Mutating a nanobody against a DNA repair protein-like protein

The target is a DNA repair protein-like protein: MNSLTERKIQQLLGKKLFLRKICIPNVLMWRPHNTEYEADFIYFDLKTRYVTEVEIKTSIEDFRRDFKKNHQHDNCNIKYLYYAIPIEVYALNKTEVLDAIGNNGLILITYKVRKDGAIIEQVDFKKRAKARKGTIPLNQNKLEYFMKIGCMKWVNR

The starting nanobody: EVQLQASGGGFVQPGGSLRLSCAASGATEYAVLAGWFRQAPGKEREFVSAINLYIPDRHYYADSVKGRFTISRDNSKNTVYLQMNSLRAEDTATYYCAWYDPRYDSGDFRYWGQGTQVTVSS

The two are predicted to dock like this:
């Protein structure tokens, strides 16, 4: 098993969530003032239609860089924001990580050993995100758009 | 329960080398990360190095020791080593090994050894 990559973490998240959520990796999100950004991963369900965004950082340096850039995550449909990081990054930088994410959530990529000795990577929702204010659910047009784009994003990986 | 026994400390002149060992016994199969920390008198304990117990290519160093210290482990994952080269006076401290078990909510390393003294002095 090599270093954890964004692609691998996206696969782990999708596998964890696919039965109950529509999951989309590497998706363009619109912002106010006619601009866009690329979300690493989003998910939502068809009943509530509120979006959760997951920002994936594979090192403490990547994590710190996001904080310095003042990444805004200001799409109006994003109700929850999570940071997903390897357990080692969290364990060695716990206070810095918890302070920087504030009211946002934390997902840890952990490991367990199966009975046959195989090492299995796991997704652990370590800290629940608080709902962001002023957000709205996806309307029908946006829902249909994301469902079409989601199929394309997984196929074209 | 995991018990940790650190050894290998001692007196050495500046520029010298020491090799620390940390042997773990007990229910070690759930730990994912092992590390070394140090504490000099009057200072707070600081991180030195850590290694993932399943993926040994994932290892970490404090900036103050990069290029001089090397962490490694044996195939059993029960013993972790710290090779300390080019030692300096500021490396003088008690060195503690610690093992991280993600099942516990504390967020700190759960298991700690008693420590081994490293003294770098001419």
């Amino acid at each position: 098993m090599n270093s954890l990559t964004e692609r691998k973490i996206q696969q782990l998240l999708g596998k964890k969530l696919f039965l109950r959520k529509i999951c989309i990796p590497n998706v363009l999100m619109w912002r106010p003032h006619n601009t866009e950004y690329e979300a690493d991963f989003i998910y939502f369900d068809l009943k509530t239609r509120y979006v959760t965004e997951v920002e994936i950082k594979t090192s403490i340096e990547d994590f710190r860089r996001d904080f310095k850039k003042n990444h805004q995550h200001d799409n109006c449909n994003i109700k929850y924001l999570y940071y997903a990081i390897p357990i080692e990054v969290y364990a060695l930088n716990k206070t810095e990580v918890l302070d920087a994410i504030g009211n946002n959530g934390l997902i840890l990529i952990t490991y367990k050993v199966r009975k046959d000795g195989a090492i299995i990577e796991q997704v652990d929702f370590k800290k629940r995100a608080k709902a962001r204010k002023g957000t709205i659910p996806l309307n029908q047009n946006k829902l249909e758009y994301f469902m079409k784009i989601g199929c394309m994003k997984w196929v074209n990986r | 329960e995991v018990q940790l026994q650190a050894s290998g400390g001692g007196f050495v002149q500046p520029g010298g080398s020491l090799r620390l060992s940390c042997a773990a016994s007990g229910a070690t199969e759930y730990a994912v990360l092992a590390g070394w920390f140090r504490q000099a008198p009057g200072k707070e304990r600081e991180f030195v190095s850590a290694i993932n117990l399943y993926i040994p290519d994932r290892h970490y160093y404090a900036d103050s020791v990069k290029g001089r210290f090397t962490i490694s482990r044996d195939n059993s994952k029960n013993t972790v080593y710290l090779q300390m080269n080019s030692l300096r006076a500021e490396d003088t401290a008690t060195y503690y090994c610690a093992w991280y078990d993600p099942r516990y909510d504390s967020g700190d390393f759960r298991y700690w050894g008693q420590g081994t003294q490293v003294t770098v002095s001419s």

The structures and binding effects described here, however plausible, are computed predictions rather than measurements.

Mutant 1. Is a nanobody carrying L33Y and N52M going to bind the target worse? Prediction: yes, far worse. In the starting design, L33 in the CDR1 loop rests against target E88 and L92, while N52 in CDR2 hydrogen-bonds to that same glutamate. The mutant has no reliable bound structure, and this pair alone cannot tell us which change is responsible. The starting design remains the current lead.

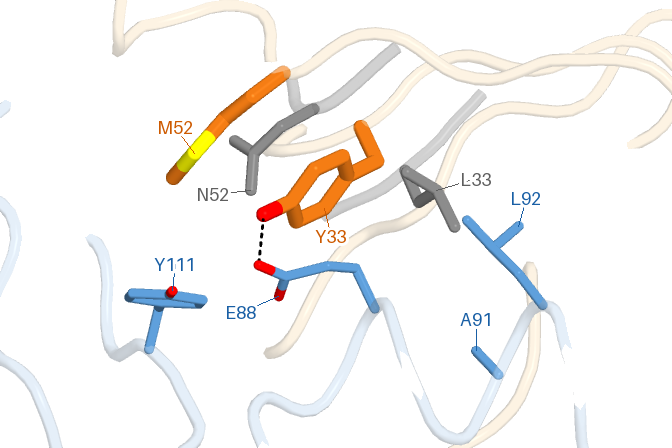
L33Y and N52M near target E88, A91, L92 and Y111, with old side chains gray, new ones orange and target residues blue. Dashes in these pictures mark polar contacts in a single prediction; the text goes by what most predictions agree on, which may be fewer bonds.

Mutant 2. Does I55V help or hurt? Prediction: neither. Valine is one carbon smaller than isoleucine, but either side chain at this CDR2 position lies against target Y111. The extra carbon appears to contribute little, and the current lead keeps I55.

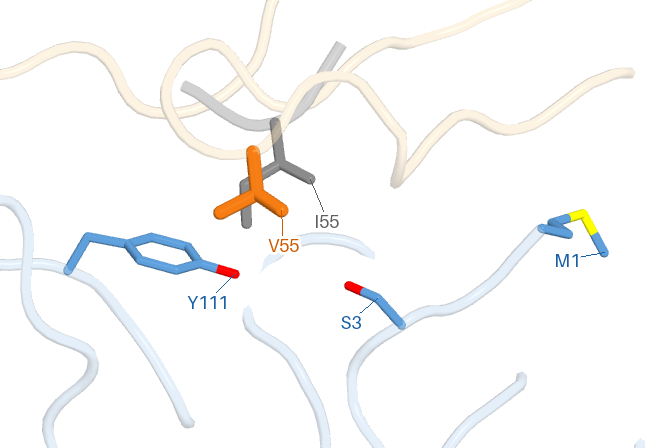
I55V with target M1, S3 and Y111.

Mutant 3. Is S106A likely to hurt the interaction? Prediction: no, it probably stays the same. The CDR3 serine only grazes target K94, and the alanine sits against target K126 instead. The hydroxyl seems dispensable here, but removing it brings no clear advantage, so the mutation is set aside.

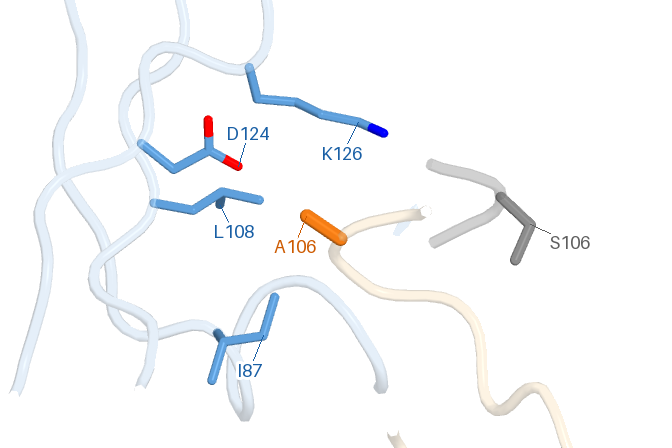
S106A near target I87, L108, D124 and K126, with the old binder laid onto the new pose.

Mutant 4. Will the Y54A variant bind worse? Prediction: no, better. The CDR2 tyrosine leans on target V113 and I119, whereas alanine meets target Y111 and I119. Elsewhere, binder V32 gains a backbone hydrogen bond to target Y111, and binder N52 also comes into contact with it. Removing the large ring may let the loops settle around this target tyrosine. Y54A joins the current lead.

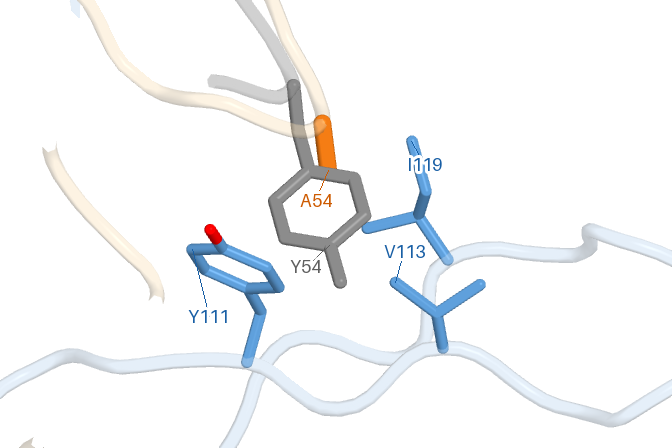
Y54A with target Y111, V113 and I119.

Mutant 5. Does D108S help or hurt? Prediction: neither. In CDR3, D108 forms a salt bridge with target K94, while serine makes no lasting contact. Binder D105, however, gains a backbone hydrogen bond to that lysine and a salt bridge with target K126, which may offset this and other lost contacts. The current lead is unchanged.

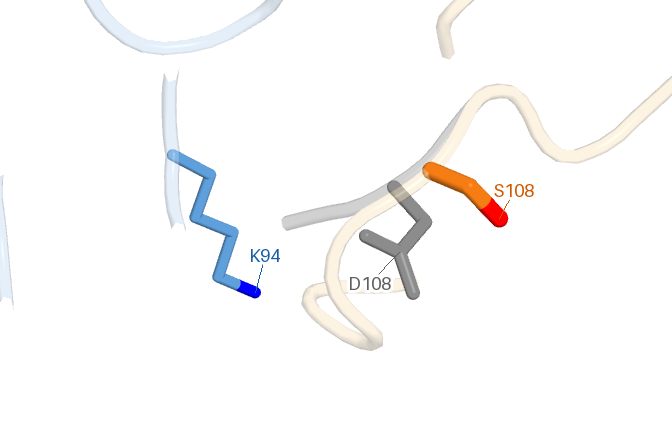
D108S beside target K94.

Mutant 6. Is Y100A likely to weaken the interaction? Prediction: yes, by a lot. This CDR3 tyrosine covers target I87 and A91, a nonpolar patch on a helix. Alanine keeps no steady hold on the target, probably because a methyl group cannot span the distance that the ring does. A new hydrogen bond from binder S106 to target D124 apparently cannot compensate, and Y100 stays.

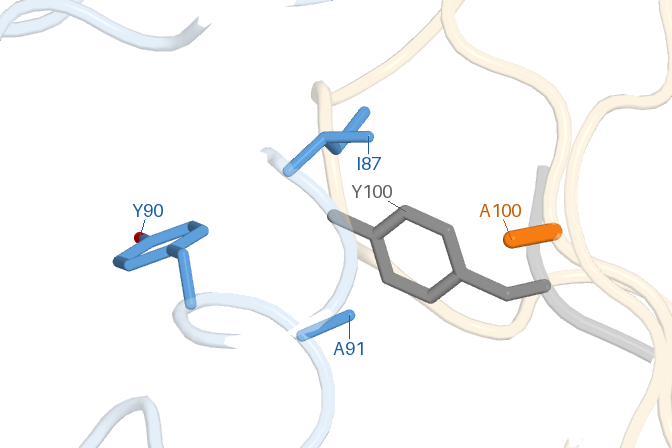
Y100A with target I87, Y90 and A91.

Mutant 7. Is the D57T variant going to bind worse? Prediction: no, about equally. The CDR2 aspartate rests against target N2, while threonine just brushes target M1. Neither the charge nor that contact with the target's N-terminus seems important in this setting. The mutation is not kept.

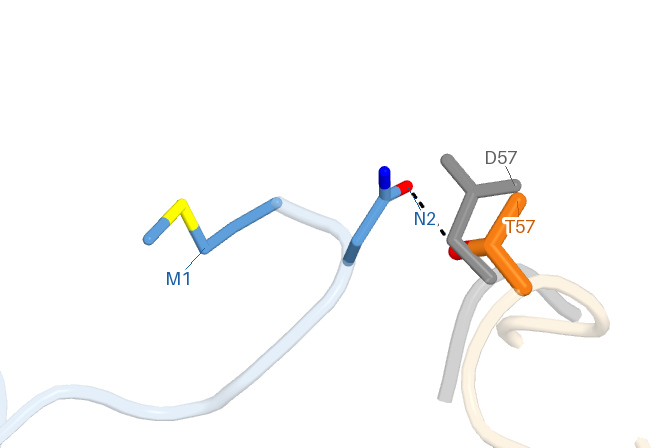
D57T beside target M1 and N2.

Mutant 8. Does G107E help or hurt? Prediction: it helps. The CDR3 glycine skims target Y90, A91 and K94, whereas glutamate makes a backbone hydrogen bond to the lysine. Binder D105 also gains hydrogen bonds to target Y90 and K94, while binder S106 and D108 lose their links to K94. A close approach of like charges, binder D63 and target E61, disappears too. Since the new glutamate forms no salt bridge, the benefit may come from this wider rearrangement. G107E is carried forward.

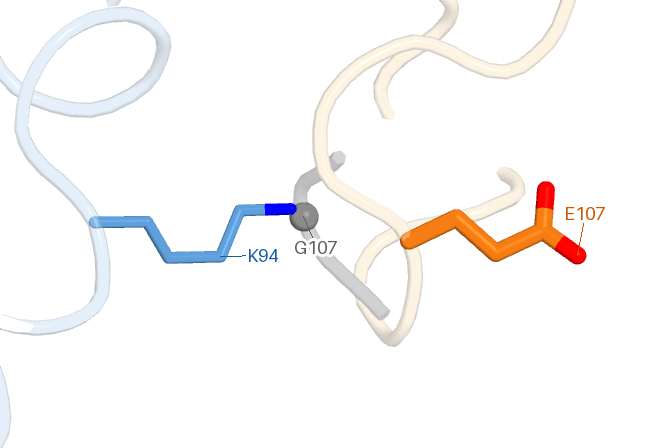
G107E beside target K94, with the old binder laid onto the new pose.

Mutant 9. Would you expect A54I to hurt the interaction? Prediction: yes, badly. Alanine touches target Y111 and I119, but isoleucine retains only I119. Binder V32 and N52 also let go of target Y111, and binder P102 leaves target I87. With these particular neighbors, the branched side chain seems to disturb how the loops sit. The current lead keeps A54.

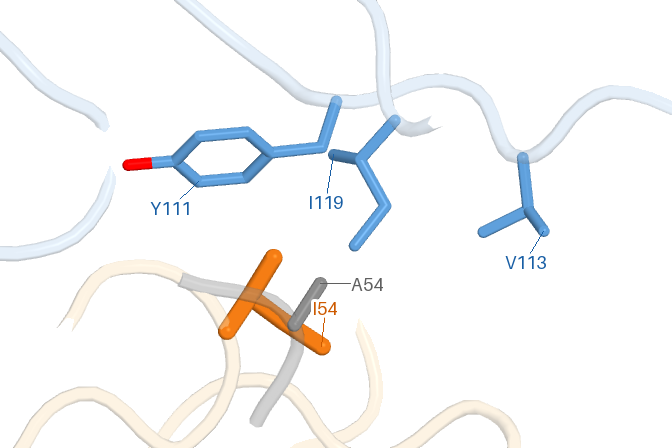
A54I with target Y111, V113 and I119.

Mutant 10. Will the D105G variant bind worse? Prediction: yes, far worse. This CDR3 aspartate hydrogen-bonds to target Y90 and forms salt bridges with target K94 and K126, a natural match for its negative charge. Glycine keeps only a glancing contact with K126. The whole pose shifts, and contacts with target Y111 and I87 are lost, suggesting that the aspartate helps position the nanobody. D105 stays.

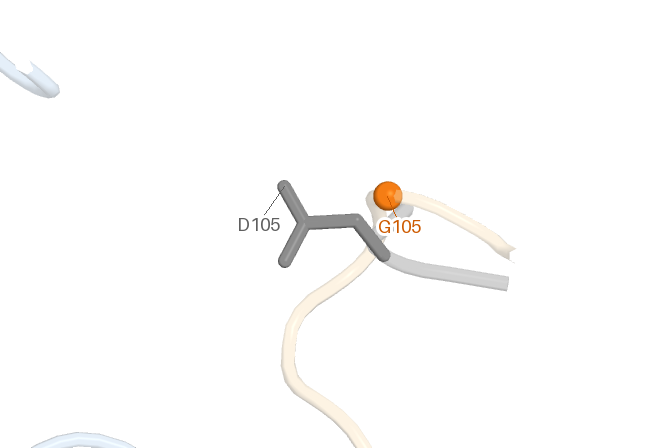
D105G with the old binder laid onto the new pose and no target residue close enough to draw.

Mutant 11. Does F109Y help or hurt? Prediction: it hurts a great deal. The CDR3 phenylalanine presses against target L92, but tyrosine hardly reaches it, and binder P102 loses target I87. The only addition is a hydroxyl, which is plausibly too polar or too bulky for this hydrophobic contact. F109 is retained.

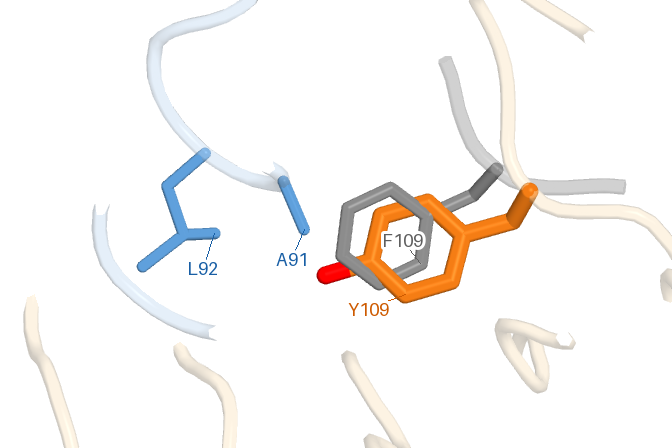
F109Y with target A91 and L92.

Mutant 12. Is P102R likely to hurt the interaction? Prediction: yes, it likely does. The CDR3 proline fits against target I87, whereas arginine only skims target I87, T110 and Y111. Binder D105 also loses its contacts with target Y90 and its salt bridge with target K94. Proline's rigidity may hold the loop in a shape that presents the aspartate well, and the current lead keeps it.

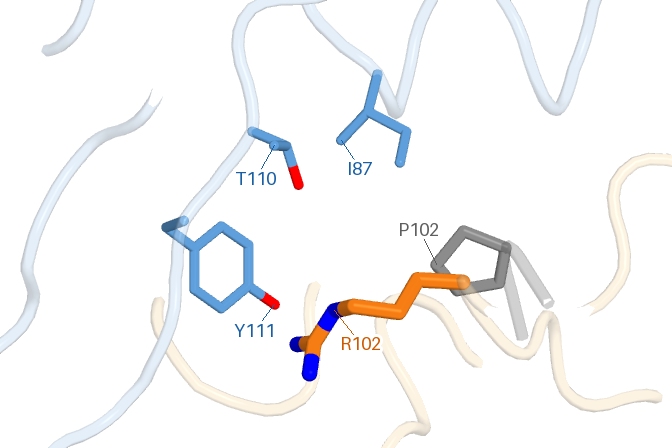
P102R with target I87, T110 and Y111.

Mutant 13. Is the I55Y variant going to bind worse? Prediction: no, better. In the current lead, I55 touches target I119. Tyrosine instead lies along target N2, S3 and L4 and hydrogen-bonds to target E121, so both its broad ring and its polar tip look useful. In CDR1, binder E29 gains a backbone-to-backbone hydrogen bond with target V113 and binder Y30 meets target K112, although binder F47 slips off target L92. I55Y is adopted.

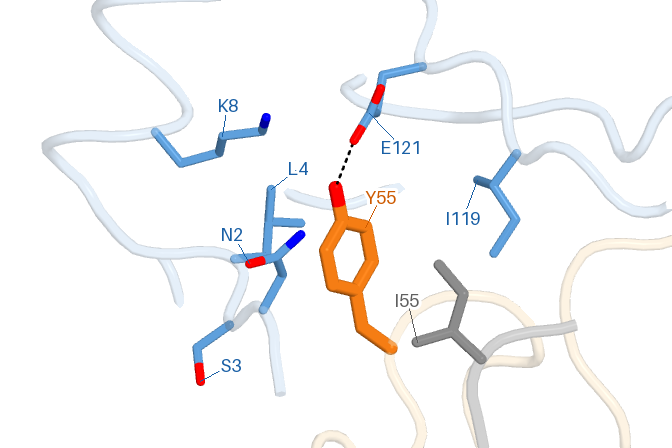
I55Y with target N2, S3, L4, K8, I119 and E121.

Mutant 14. Does L33Y on its own help or hurt? Prediction: it hurts severely. The leucine sits against target E88 and L92, and with tyrosine there is again no trustworthy bound pose. L33Y therefore does not need N52M to disrupt the model. The likeliest reading is that the ring is too large for the space beside the target helix. The mutation is dropped.

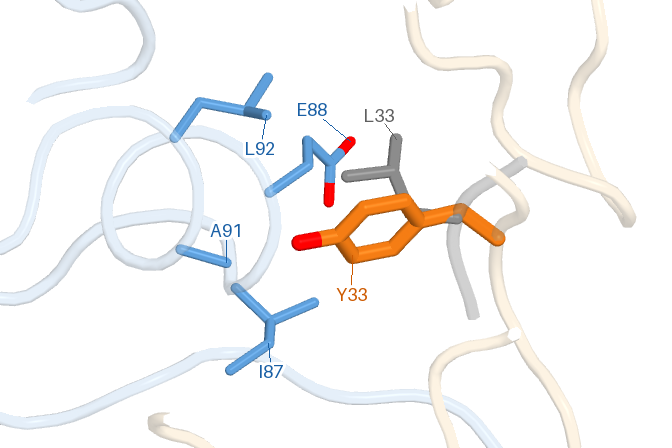
L33Y with target I87, E88, A91 and L92.

Mutant 15. Should we expect Y30G to hurt the interaction? Prediction: no, it probably stays the same. Glycine gives up the CDR1 tyrosine's contact with target K112, and the backbone bond between binder E29 and target V113 goes too. Meanwhile, binder F47 returns to target L92 and binder D108 regains its salt bridge with target K94. Gains and losses may roughly cancel, and the current lead keeps Y30.

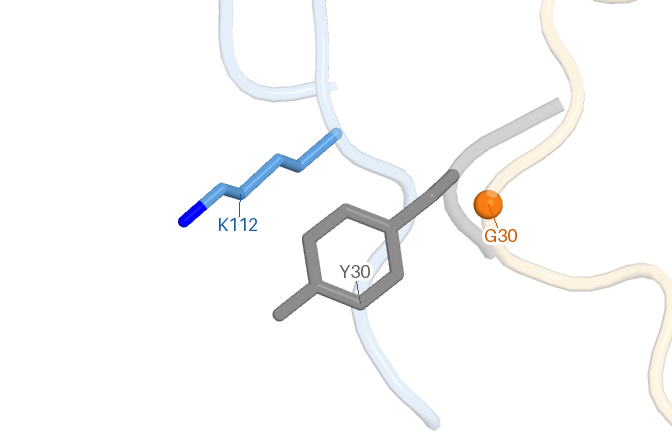
Y30G beside target K112.

Mutant 16. Will the variant with L53A and Y100A bind worse? Prediction: yes, worse. At CDR2 position 53, alanine preserves both the backbone hydrogen bond and the close contact with target Y111. At position 100, it abandons target I87, A91 and K94. Together with mutant 6, this points to the missing tyrosine as the probable cause, though the effect of L53A alone is unknown. Neither mutation is kept.

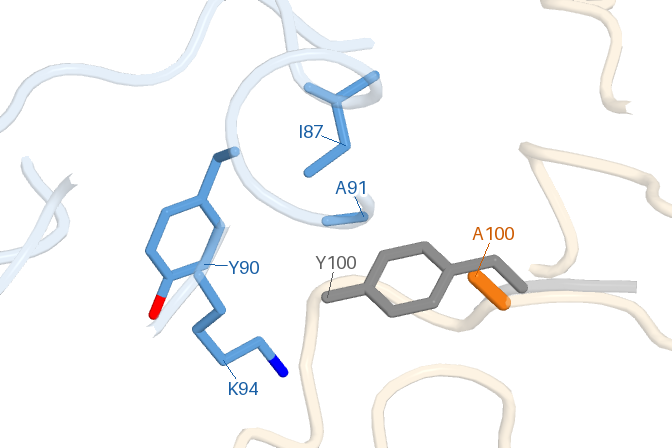
Y100A with target I87, Y90, A91 and K94.

Mutant 17. Do L33V and A54I together help or hurt? Prediction: they help. Binder V33 stays against target E88 but releases target L92, which framework residue F47 picks up. Binder I54 keeps alanine's contacts with target Y111 and I119, including the backbone hydrogen bond to Y111, and adds target M1. The same A54I does far worse in mutant 9. The smaller residue at 33 may make room for it, but Y55 is also present now, so no single change can take the credit. Both mutations enter the current lead.

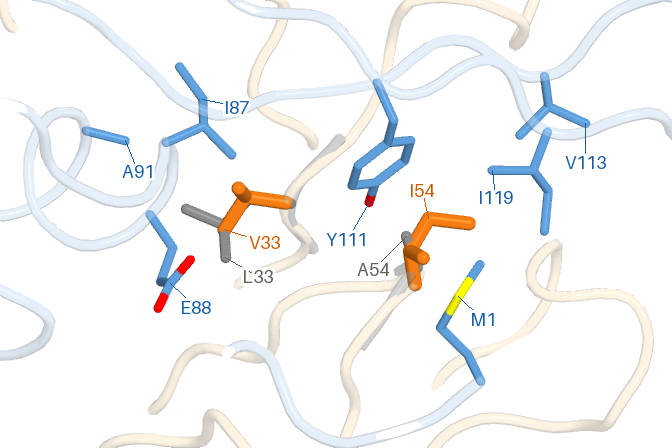
L33V and A54I with target M1, I87, E88, A91, Y111, V113 and I119.

The best design overall is mutant 17, which is predicted to bind far better than the starting nanobody. It differs from the start by L33V, Y54I, I55Y and G107E: EVQLQASGGGFVQPGGSLRLSCAASGATEYAVVAGWFRQAPGKEREFVSAINLIYPDRHYYADSVKGRFTISRDNSKNTVYLQMNSLRAEDTATYYCAWYDPRYDSEDFRYWGQGTQVTVSS

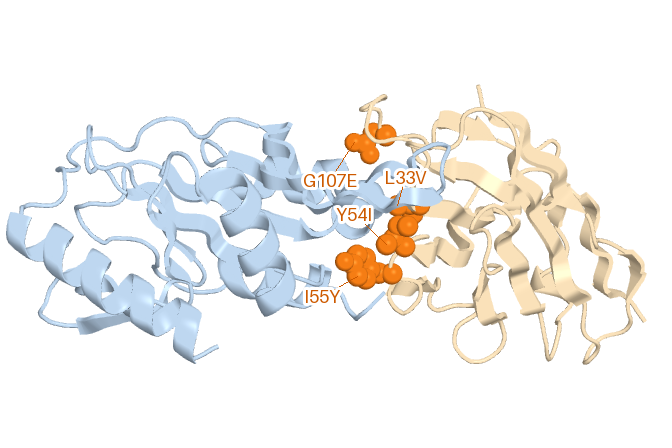
The final complex, with the target pale blue, the binder pale orange and side chains that differ from the start shown as orange spheres.

So what does this target want from a binder? The predictions favor nonpolar cover for its helix: binder Y100 over target I87 and A91, a proline at 102 against I87, and F109, joined by F47 and A50, against target L92. Target E88 on that helix takes polar partners, with hydrogen bonds from binder N52 and Y60 and a salt bridge from binder R58 in the final model. In CDR3, the predictions also favor an aspartate at 105, facing target Y90 and K126, and glutamate over glycine at 107.

On the target's strands, Y111 collects backbone hydrogen bonds from binder positions 32, 53 and 54. The favored side chain at 54 seems to be whichever preserves the fit around that tyrosine: alanine in one setting, isoleucine alongside V33 and Y55. At 55, the models prefer a tyrosine that reaches both the target's N-terminus and its E121, and at 33, a modest aliphatic side chain. The substitutions tried at binder positions 30, 57, 106 and 108 make little predicted difference.

The predictions argue against tyrosine at 33 or 109, arginine at 102, and stripping the side chain from 100 or 105. They also caution against judging position 54 apart from its neighbors.